# Fitting a nanobody to ribosomal protein bS6

The target is bS6, a protein of the small ribosomal subunit, here from a bacterium of the Terrabacteria group. The binder is a nanobody, numbered sequentially along its chain rather than by an antibody convention.

Target sequence: MRQYELMCILNPDLEESRIDEIVNRFQEIVRNNGGEVQGVDKWGKKRLAYPIKRFHDGYYVVMNFTGNNELLKELDRIAKITEENLRHIIVRRD

Starting nanobody: QVQLQESGGGLVQAGGSLRLSCVASGRISSANIMVWFRQAPGKERKFVAAIQREQIFYAESVKGRFTISRDNAKNTVHLQMNSLKPEDTAVYYCHSGIIGSDEEYWGKGTQVTVSS

Here is the predicted structure of the unmutated complex.
């Protein structure tokens, strides 16, 4: 198990309840694949340095977690097919 | 196999600029996540910036001051650091990996020291 950080930019026009649903789904993927969620930080709506699709703002969320390669593949897969997720990256922290 | 080598560190006064480079000895595709981390003495290694294809992410503490870029023709990733502050003092490491693979590479780091 290694330490990772998921950083994602969500559709800025989402209601808070939908944001919570998406974030909870990502957390469930971590837990269901043998990982541990170490923290979730909702950075909120921020101006983008450049537009993504038609959005000039994005809702930033950062999740710190532990996992393995199988977990990362599944988290990346789900993030890619989540329509409201505009961009994401998973980086190793340790 | 792939080895990463950072360069461009040094001593600079606050408000100054430095440009770090990370050169890979093997091919690094746009699918690789290229990451800059930094580690201050006695602290945990912390994320600075990442680039994968067209996706770019910055730590909040460096957003607007640092710019990450890559030059695929030269197998190089750059970190342009402007408006440097004493709190930017750290060893800066380059890292390369692919999601879901055991293949990952770390450089040995380059020291950046920002004096006030």
């Amino acid at each position: 198990m290694r330490q990772y950080e998921l950083m994602c930019i969500l559709n800025p026009d989402l209601e808070e309840s939908r944001i919570d649903e998406i974030v909870n789904r990502f957390q469930e993927i971590v837990r269901n694949n043998g990982g541990e969620v170490q923290g979730v930080d909702k950075w909120g709506k921020k101006r983008l340095a450049y537009p993504i699709k038609r959005f000039h703002d994005g809702y930033y969320v950062v999740m710190n977690f532990t996992g393995n390669n199988e977990l990362l593949k599944e988290l990346d897969r789900i993030a890619k097919i989540t329509e409201e997720n505009l961009r994401h990256i998973i980086v190793r922290r340790d | 196999q792939v080895q990463l080598q950072e360069s461009g560190g040094g001593l600079v006064q606050a408000g100054g600029s430095l440009r770090l480079s990370c050169v890979a000895s093997g091919r690094i595709s746009s699918a690789n996540i290229m990451v800059w981390f930094r580690q201050a003495p006695g602290k945990e290694r912390k994320f600075v910036a990442a680039i994968q294809r067209e996706q770019i992410f910055y730590a909040e503490s460096v957003k607007g001051r640092f710019t990450i870029s890559r030059d695929n023709a030269k197998n190089t990733v750059h970190l342009q650091m402007n408006s440097l502050k004493p709190e930017d003092t750290a060893v800066y490491y380059c890292h390369s990996g692919i999601i879901g693979s055991d293949e990952e590479y770390w450089g040995k780091g380059t020291q950046v020291t920002v004096s006030s």

The site spans the target's β-strands, an adjoining helix and nearby loops. At the outset, the nanobody's Phe57, in CDR2, lies across the target's Met7, Cys8, Ile9, Arg87, His88 and Ile89. Its Val35, in CDR1, rests on target Val91, while CDR3 reaches the helix at Asn69 and Leu72 and the strands at Arg2 and Arg92.

All structures and binding effects described here are computed, not measured. Each mutant is made from the best design so far, the incumbent, and compared with it.

## CDR3 beside the helix

Following G100M, the nanobody is predicted to bind more weakly. Gly100 only grazes the target's Asn69, Leu72 and Lys73, and the mutant cannot be placed on the target with confidence. A long, nonpolar side chain may be a poor match for this largely polar stretch of helix.

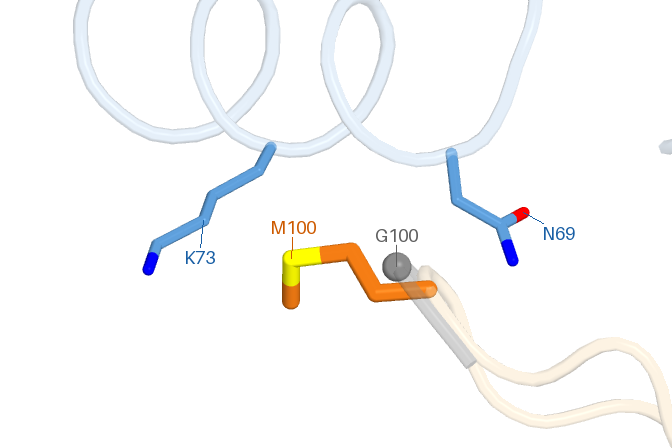
G100M near target Asn69 and Lys73, with the old side chain gray, the new one orange and target residues blue, as in all the close-ups. The close-ups each come from a single predicted structure, whose polar contacts are dashed; the description keeps to bonds found in a majority of the models.

The sequence containing S101L is also expected to bind more loosely. Ser101 makes only glancing contact with target Asn69, and the leucine version has no reliable bound structure. Leucine may find little to bury itself against here. The starting design remains the incumbent.

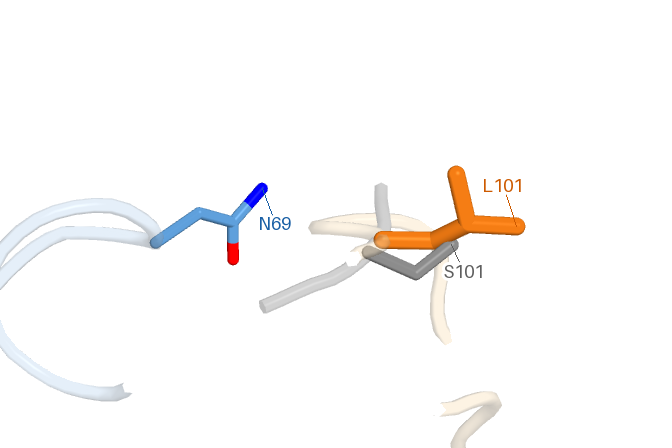
S101L beside target Asn69, with the mutant laid onto the earlier design's pose.

In the computational screen, E104Y is predicted to strengthen binding. Glu104 forms salt bridges with the target's Arg2 and Arg92 and packs against the latter. Tyrosine gives up both bridges but keeps the packing, and the nanobody's His95 gains a hydrogen bond to the Arg92 backbone. Aromatic rings lie well against arginine, and this pairing, together with the new bond, plausibly outweighs salt bridges that must compete with water. The mutant becomes the incumbent.

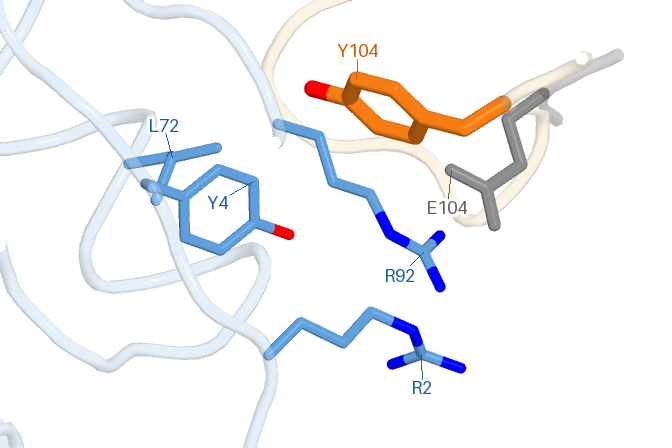
E104Y with target Arg2, Tyr4, Leu72 and Arg92.

With I99H, predicted binding is much weaker. Ile99 packs against the target's Leu72, Asp76 and Ile90, whereas the histidine mutant yields no trustworthy pose. With CDR3 arranged as it is in this incumbent, a polar ring apparently cannot replace that packing.

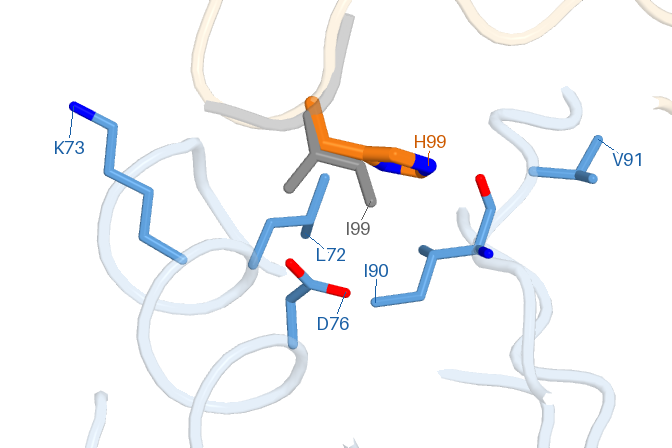
I99H among target Leu72, Lys73, Asp76, Ile90 and Val91.

The sequence containing S101L, now alongside Tyr104, is modelled as binding far more loosely. Serine again just brushes target Asn69, and leucine again leaves the complex uncertain. Two backgrounds thus disfavor leucine, although so faint a contact does not explain why.

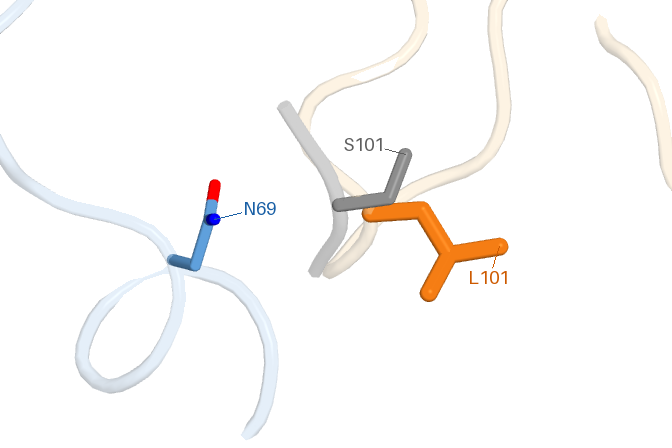
S101L next to target Asn69.

## The three loops across the site

The triple edit I33V/Q55R/G100L is predicted to weaken binding greatly. In the incumbent, Ile33 lightly touches target Ile90 and Val91, and Gly100 skims the helix. Gln55 packs on target Arg87 and hydrogen-bonds to the His88 backbone. The mutant has no dependable pose. Arginine at 55 could be repelled by Arg87, and leucine at 100 recalls the earlier methionine, but no single edit can be blamed.

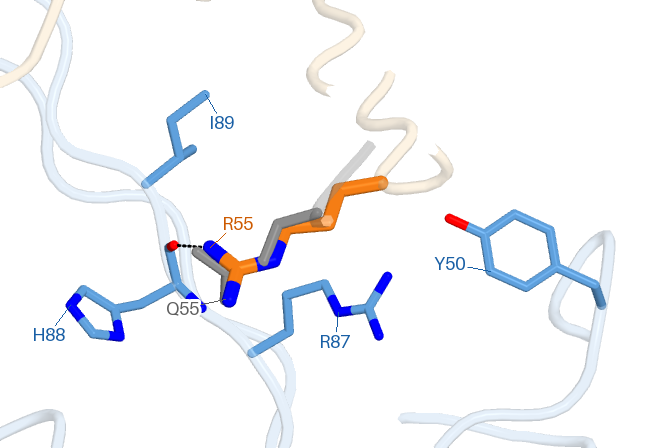
Q55R with target Tyr50, Arg87, His88 and Ile89.

Following I56L/S101G/D102W, the nanobody is expected to bind much more weakly. Ile56 packs on target Tyr50 and bonds to it through its backbone, Ser101 grazes Asn69, and Asp102 hydrogen-bonds to that same asparagine. No convincing complex emerges for the mutant. Replacing a small hydrogen-bond acceptor with bulky tryptophan is one possible cause, inseparable here from the other two edits.

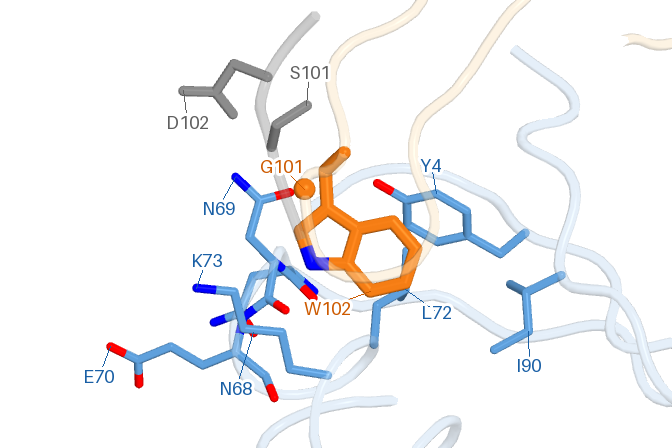
D102W and S101G near target Asn69, Glu70, Leu72 and Lys73, with the mutant laid onto the earlier design's pose.

The sequence containing V35E has a far looser predicted hold on the target. Val35 rests on target Val91, a simple hydrophobic pairing, and with glutamate the placement becomes unreliable. A carboxylate pressed against valine would probably lose its water with nothing in return.

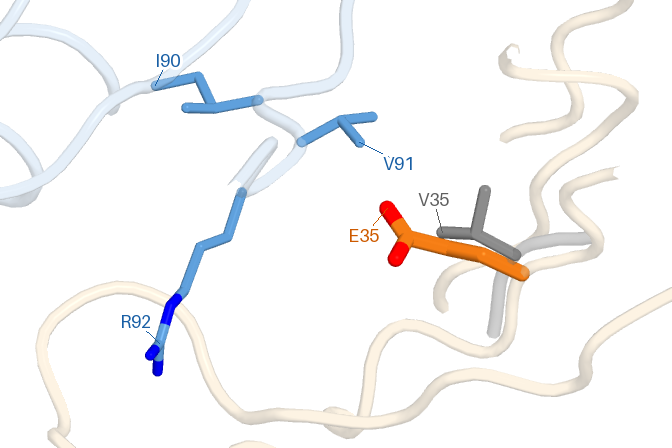
V35E facing target Ile90, Val91 and Arg92.

In the screen, Y104M is predicted to weaken binding sharply. Tyr104 packs on target Arg92, while the methionine mutant lacks a credible pose. A flexible nonpolar chain seems a poor substitute for the flat ring. The design carrying only E104Y remains the incumbent.

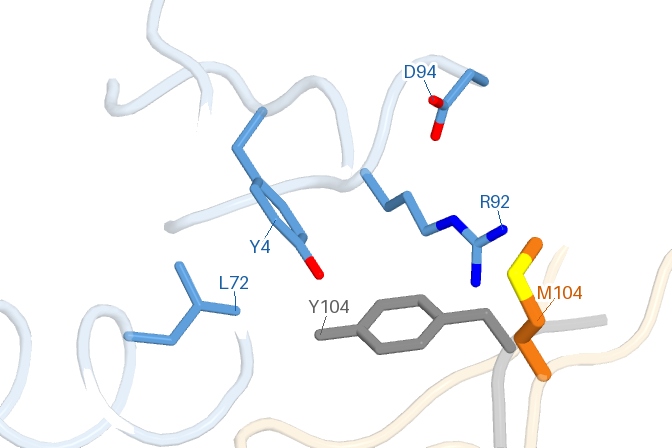
Y104M with target Tyr4, Leu72, Arg92 and Asp94.

## The strand face and the helix edge

With N32Y/F57W/G100E, the nanobody is predicted to bind more strongly, and all three edits are carried forward. Position 32 makes no stable target contact as either residue. Trp57 keeps phenylalanine's contacts with target Met7, Ile9, Arg87, His88 and Ile89, and recovers Cys8, which the incumbent no longer packs against. Glu100 merely brushes target Lys73.

Elsewhere, the nanobody's Phe37 gains packing on target Arg93, Ile99 on Lys73, and Asp102 on Asn69. Three hydrogen bonds disappear: those from the nanobody's Gln55 and Lys63 to the backbones of target His88 and Arg47, and that from Asp102 to Asn69. The larger ring may cover the strands better, and glutamate may suit the nearby lysine, but the gain belongs to the edits as a set.

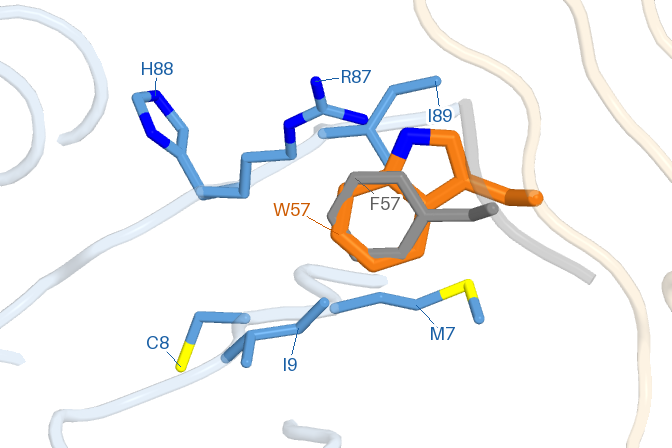
F57W over target Met7, Cys8, Ile9, Arg87, His88 and Ile89.

The sequence containing H95Y/E100F/Y104M is expected to bind far more loosely. The edits replace His95, which bonds to the target's Arg92 backbone, Tyr104, which packs on that residue, and Glu100, which lies near Lys73. The resulting pose is uncertain. Y104M was already damaging alone, so little can be concluded about the other two.

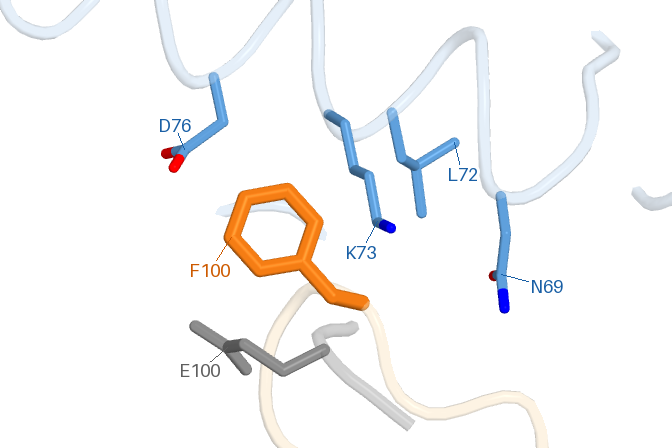
E100F beside target Asn69, Leu72, Lys73 and Asp76.

Applied to the present incumbent, I99H is predicted to strengthen binding, and it is retained. Like isoleucine, His99 packs on target Leu72 and bonds to Asn69 through its backbone. It gives up packing on Lys73 and Asp76 but adds a hydrogen bond to the Ile90 backbone, while the backbone of the nanobody's Glu100 gains one to Lys73.

The same edit was strongly unfavorable before N32Y/F57W/G100E. Those changes may have seated CDR3 so that histidine can reach a bonding partner, offsetting the cost of burying a polar ring. An edit's value can depend on the sequence that receives it.

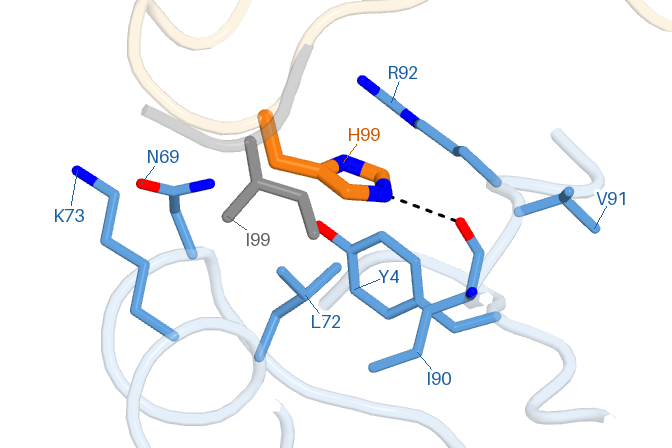
I99H with target Asn69, Leu72, Lys73 and Ile90.

Following H95Y/H99Y/Y104D, predicted binding is much weaker. The two histidines hydrogen-bond to the backbones of target Arg92 and Ile90, and Tyr104 packs on Arg92. With all three replaced, no pose can be trusted. Tyrosine is longer than histidine and may miss those backbone partners, while aspartate offers no ring, but the individual costs are unknown.

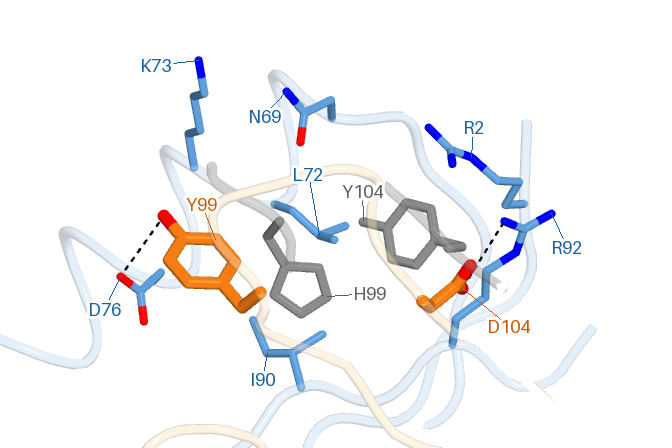
H99Y and Y104D with target Arg2, Asn69, Leu72, Ile90 and Arg92.

## The borders of the interface

The sequence containing Q52H is modelled as binding far more loosely. Gln52, in CDR2, has no lasting contact with the target, yet the mutant loses any well-defined placement. The contacts do not explain this; an effect on the loop's own shape is possible.

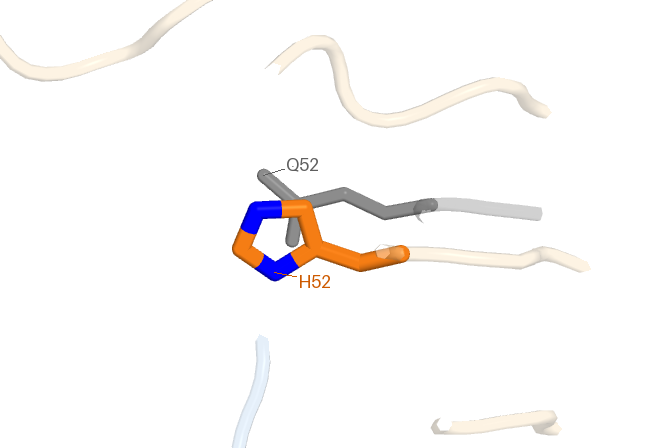
Q52H, with no target residue close enough to be drawn.

In the screen, Y104V is predicted to weaken binding greatly. The tyrosine ring that lies against target Arg92 gives way to a short, branched side chain, and the complex becomes uncertain. Together with the glutamate and methionine results, this suggests that the position benefits from a broad aromatic face.

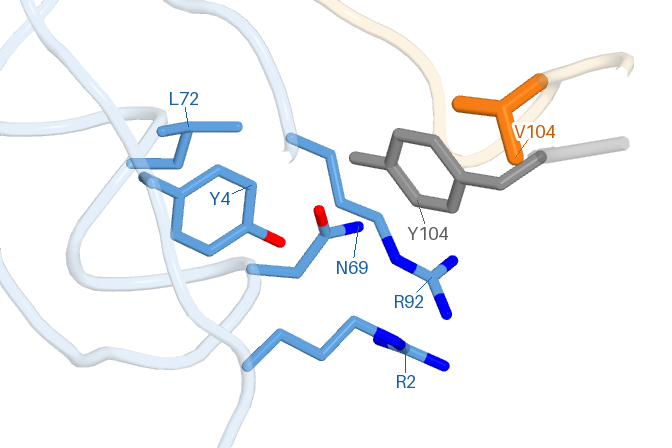
Y104V with target Arg2, Tyr4, Leu72 and Arg92.

With I33N, the nanobody is expected to bind much more weakly. Asn33 keeps isoleucine's packing on target Ile89 and adds a hydrogen bond to the Ile90 backbone, and the nanobody's Phe37 gains contact with Val91. Meanwhile, Glu100 loses its backbone bond to target Lys73, forms a salt bridge with Lys80 and comes close to the like-charged Asp76. That repulsion, or the cost of burying an amide against isoleucine, may outweigh the new contacts.

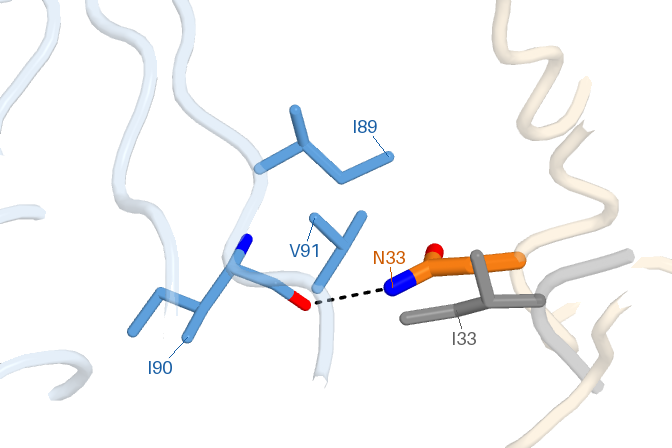
I33N against target Ile89, Ile90 and Val91.

The sequence containing D102S has a far looser predicted grip. In this incumbent, Asp102 forms a salt bridge with target Arg2 and packs on Asn69. Serine has no charge to offer, and the mutant is not reliably placed, which suggests that the ion pair helps secure CDR3.

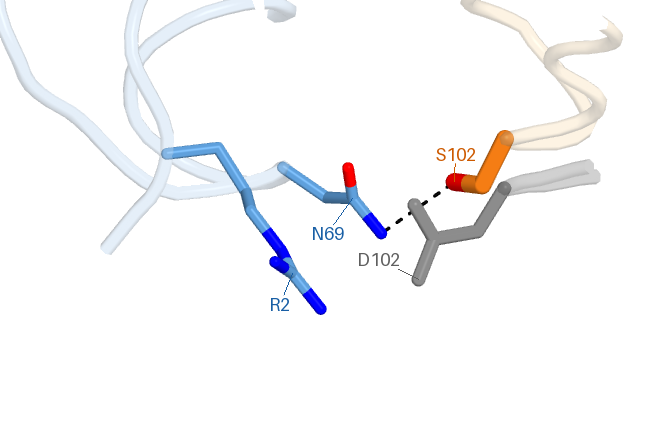
D102S near target Arg2 and Asn69.

The reversion E100G is predicted to weaken binding sharply. Glu100 bonds to target Lys73 through its backbone, which glycine could do in principle, yet the mutant gives no dependable pose. Glycine served in earlier designs, but the present loop may need glutamate's lower backbone flexibility or its charge near the lysine.

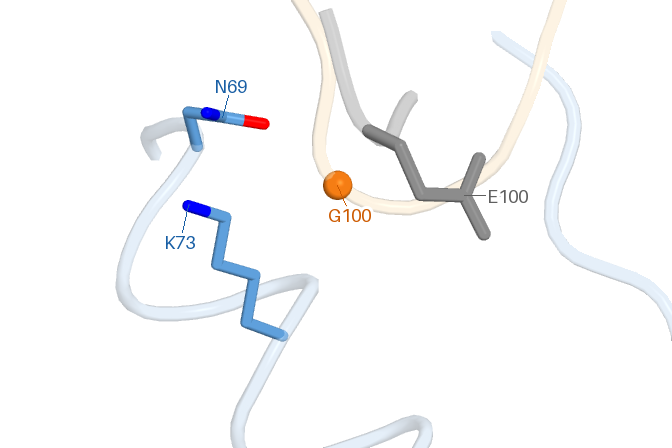
E100G beside target Asn69 and Lys73.

Following E54K, the nanobody is predicted to bind about as strongly as before. Glu54 only skims target Tyr50, and Lys54 makes no persistent contact, so the position is probably exposed enough to tolerate a charge reversal. The incumbent stays.

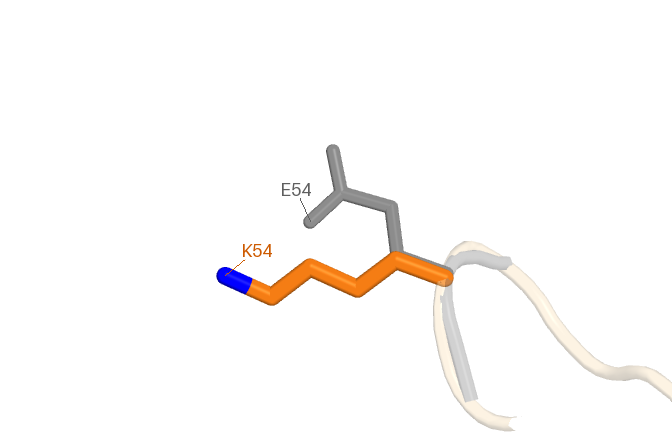
E54K, with no target residue near enough to be drawn.

## The assembled interface

The best design carries N32Y/F57W/I99H/G100E/E104Y. It is predicted to bind far better than the starting nanobody, and its interface is modelled with confidence.

Final nanobody: QVQLQESGGGLVQAGGSLRLSCVASGRISSAYIMVWFRQAPGKERKFVAAIQREQIWYAESVKGRFTISRDNAKNTVHLQMNSLKPEDTAVYYCHSGIHESDEYYWGKGTQVTVSS

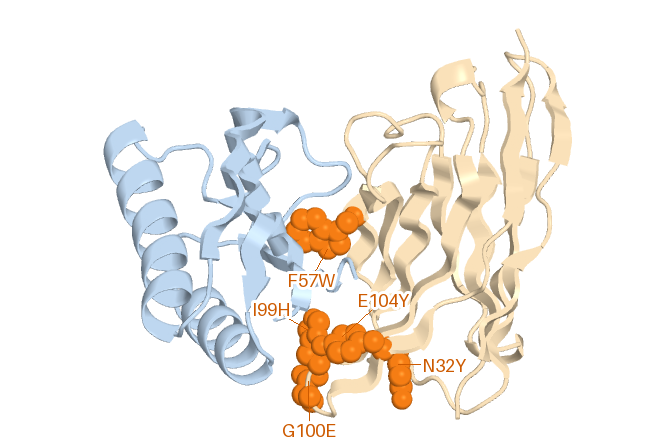
The whole final complex, with the target pale blue, the nanobody pale orange and the side chains that differ from the start as orange spheres.

## What the target wants from a binder

On the strands, the predictions favor hydrophobic cover. The nanobody's Ile33 and Val35 meet target Ile89 and Val91, and a large aromatic at 57 spans residues 7–9 and 87–89, although tryptophan was never tested alone. Framework residues extend the interface: Phe47 meets target Met7, Phe37 and Trp106 meet Arg93, and Glu60 pairs with Lys46.

In CDR3, the predictions favor tyrosine at 104 against target Arg92, aspartate at 102 opposite Arg2, and glutamate at 100 beside Lys73. Histidines at 95 and 99 supply hydrogen bonds to the target's backbone, but His99 is favored only once N32Y/F57W/G100E is in place.

The predictions argue against a charge at 35, asparagine at 33, greasy side chains at 100 or 101, and loss of the ring at 104. Even positions without a steady contact call for care, since 54 tolerates lysine while 52 does not tolerate histidine.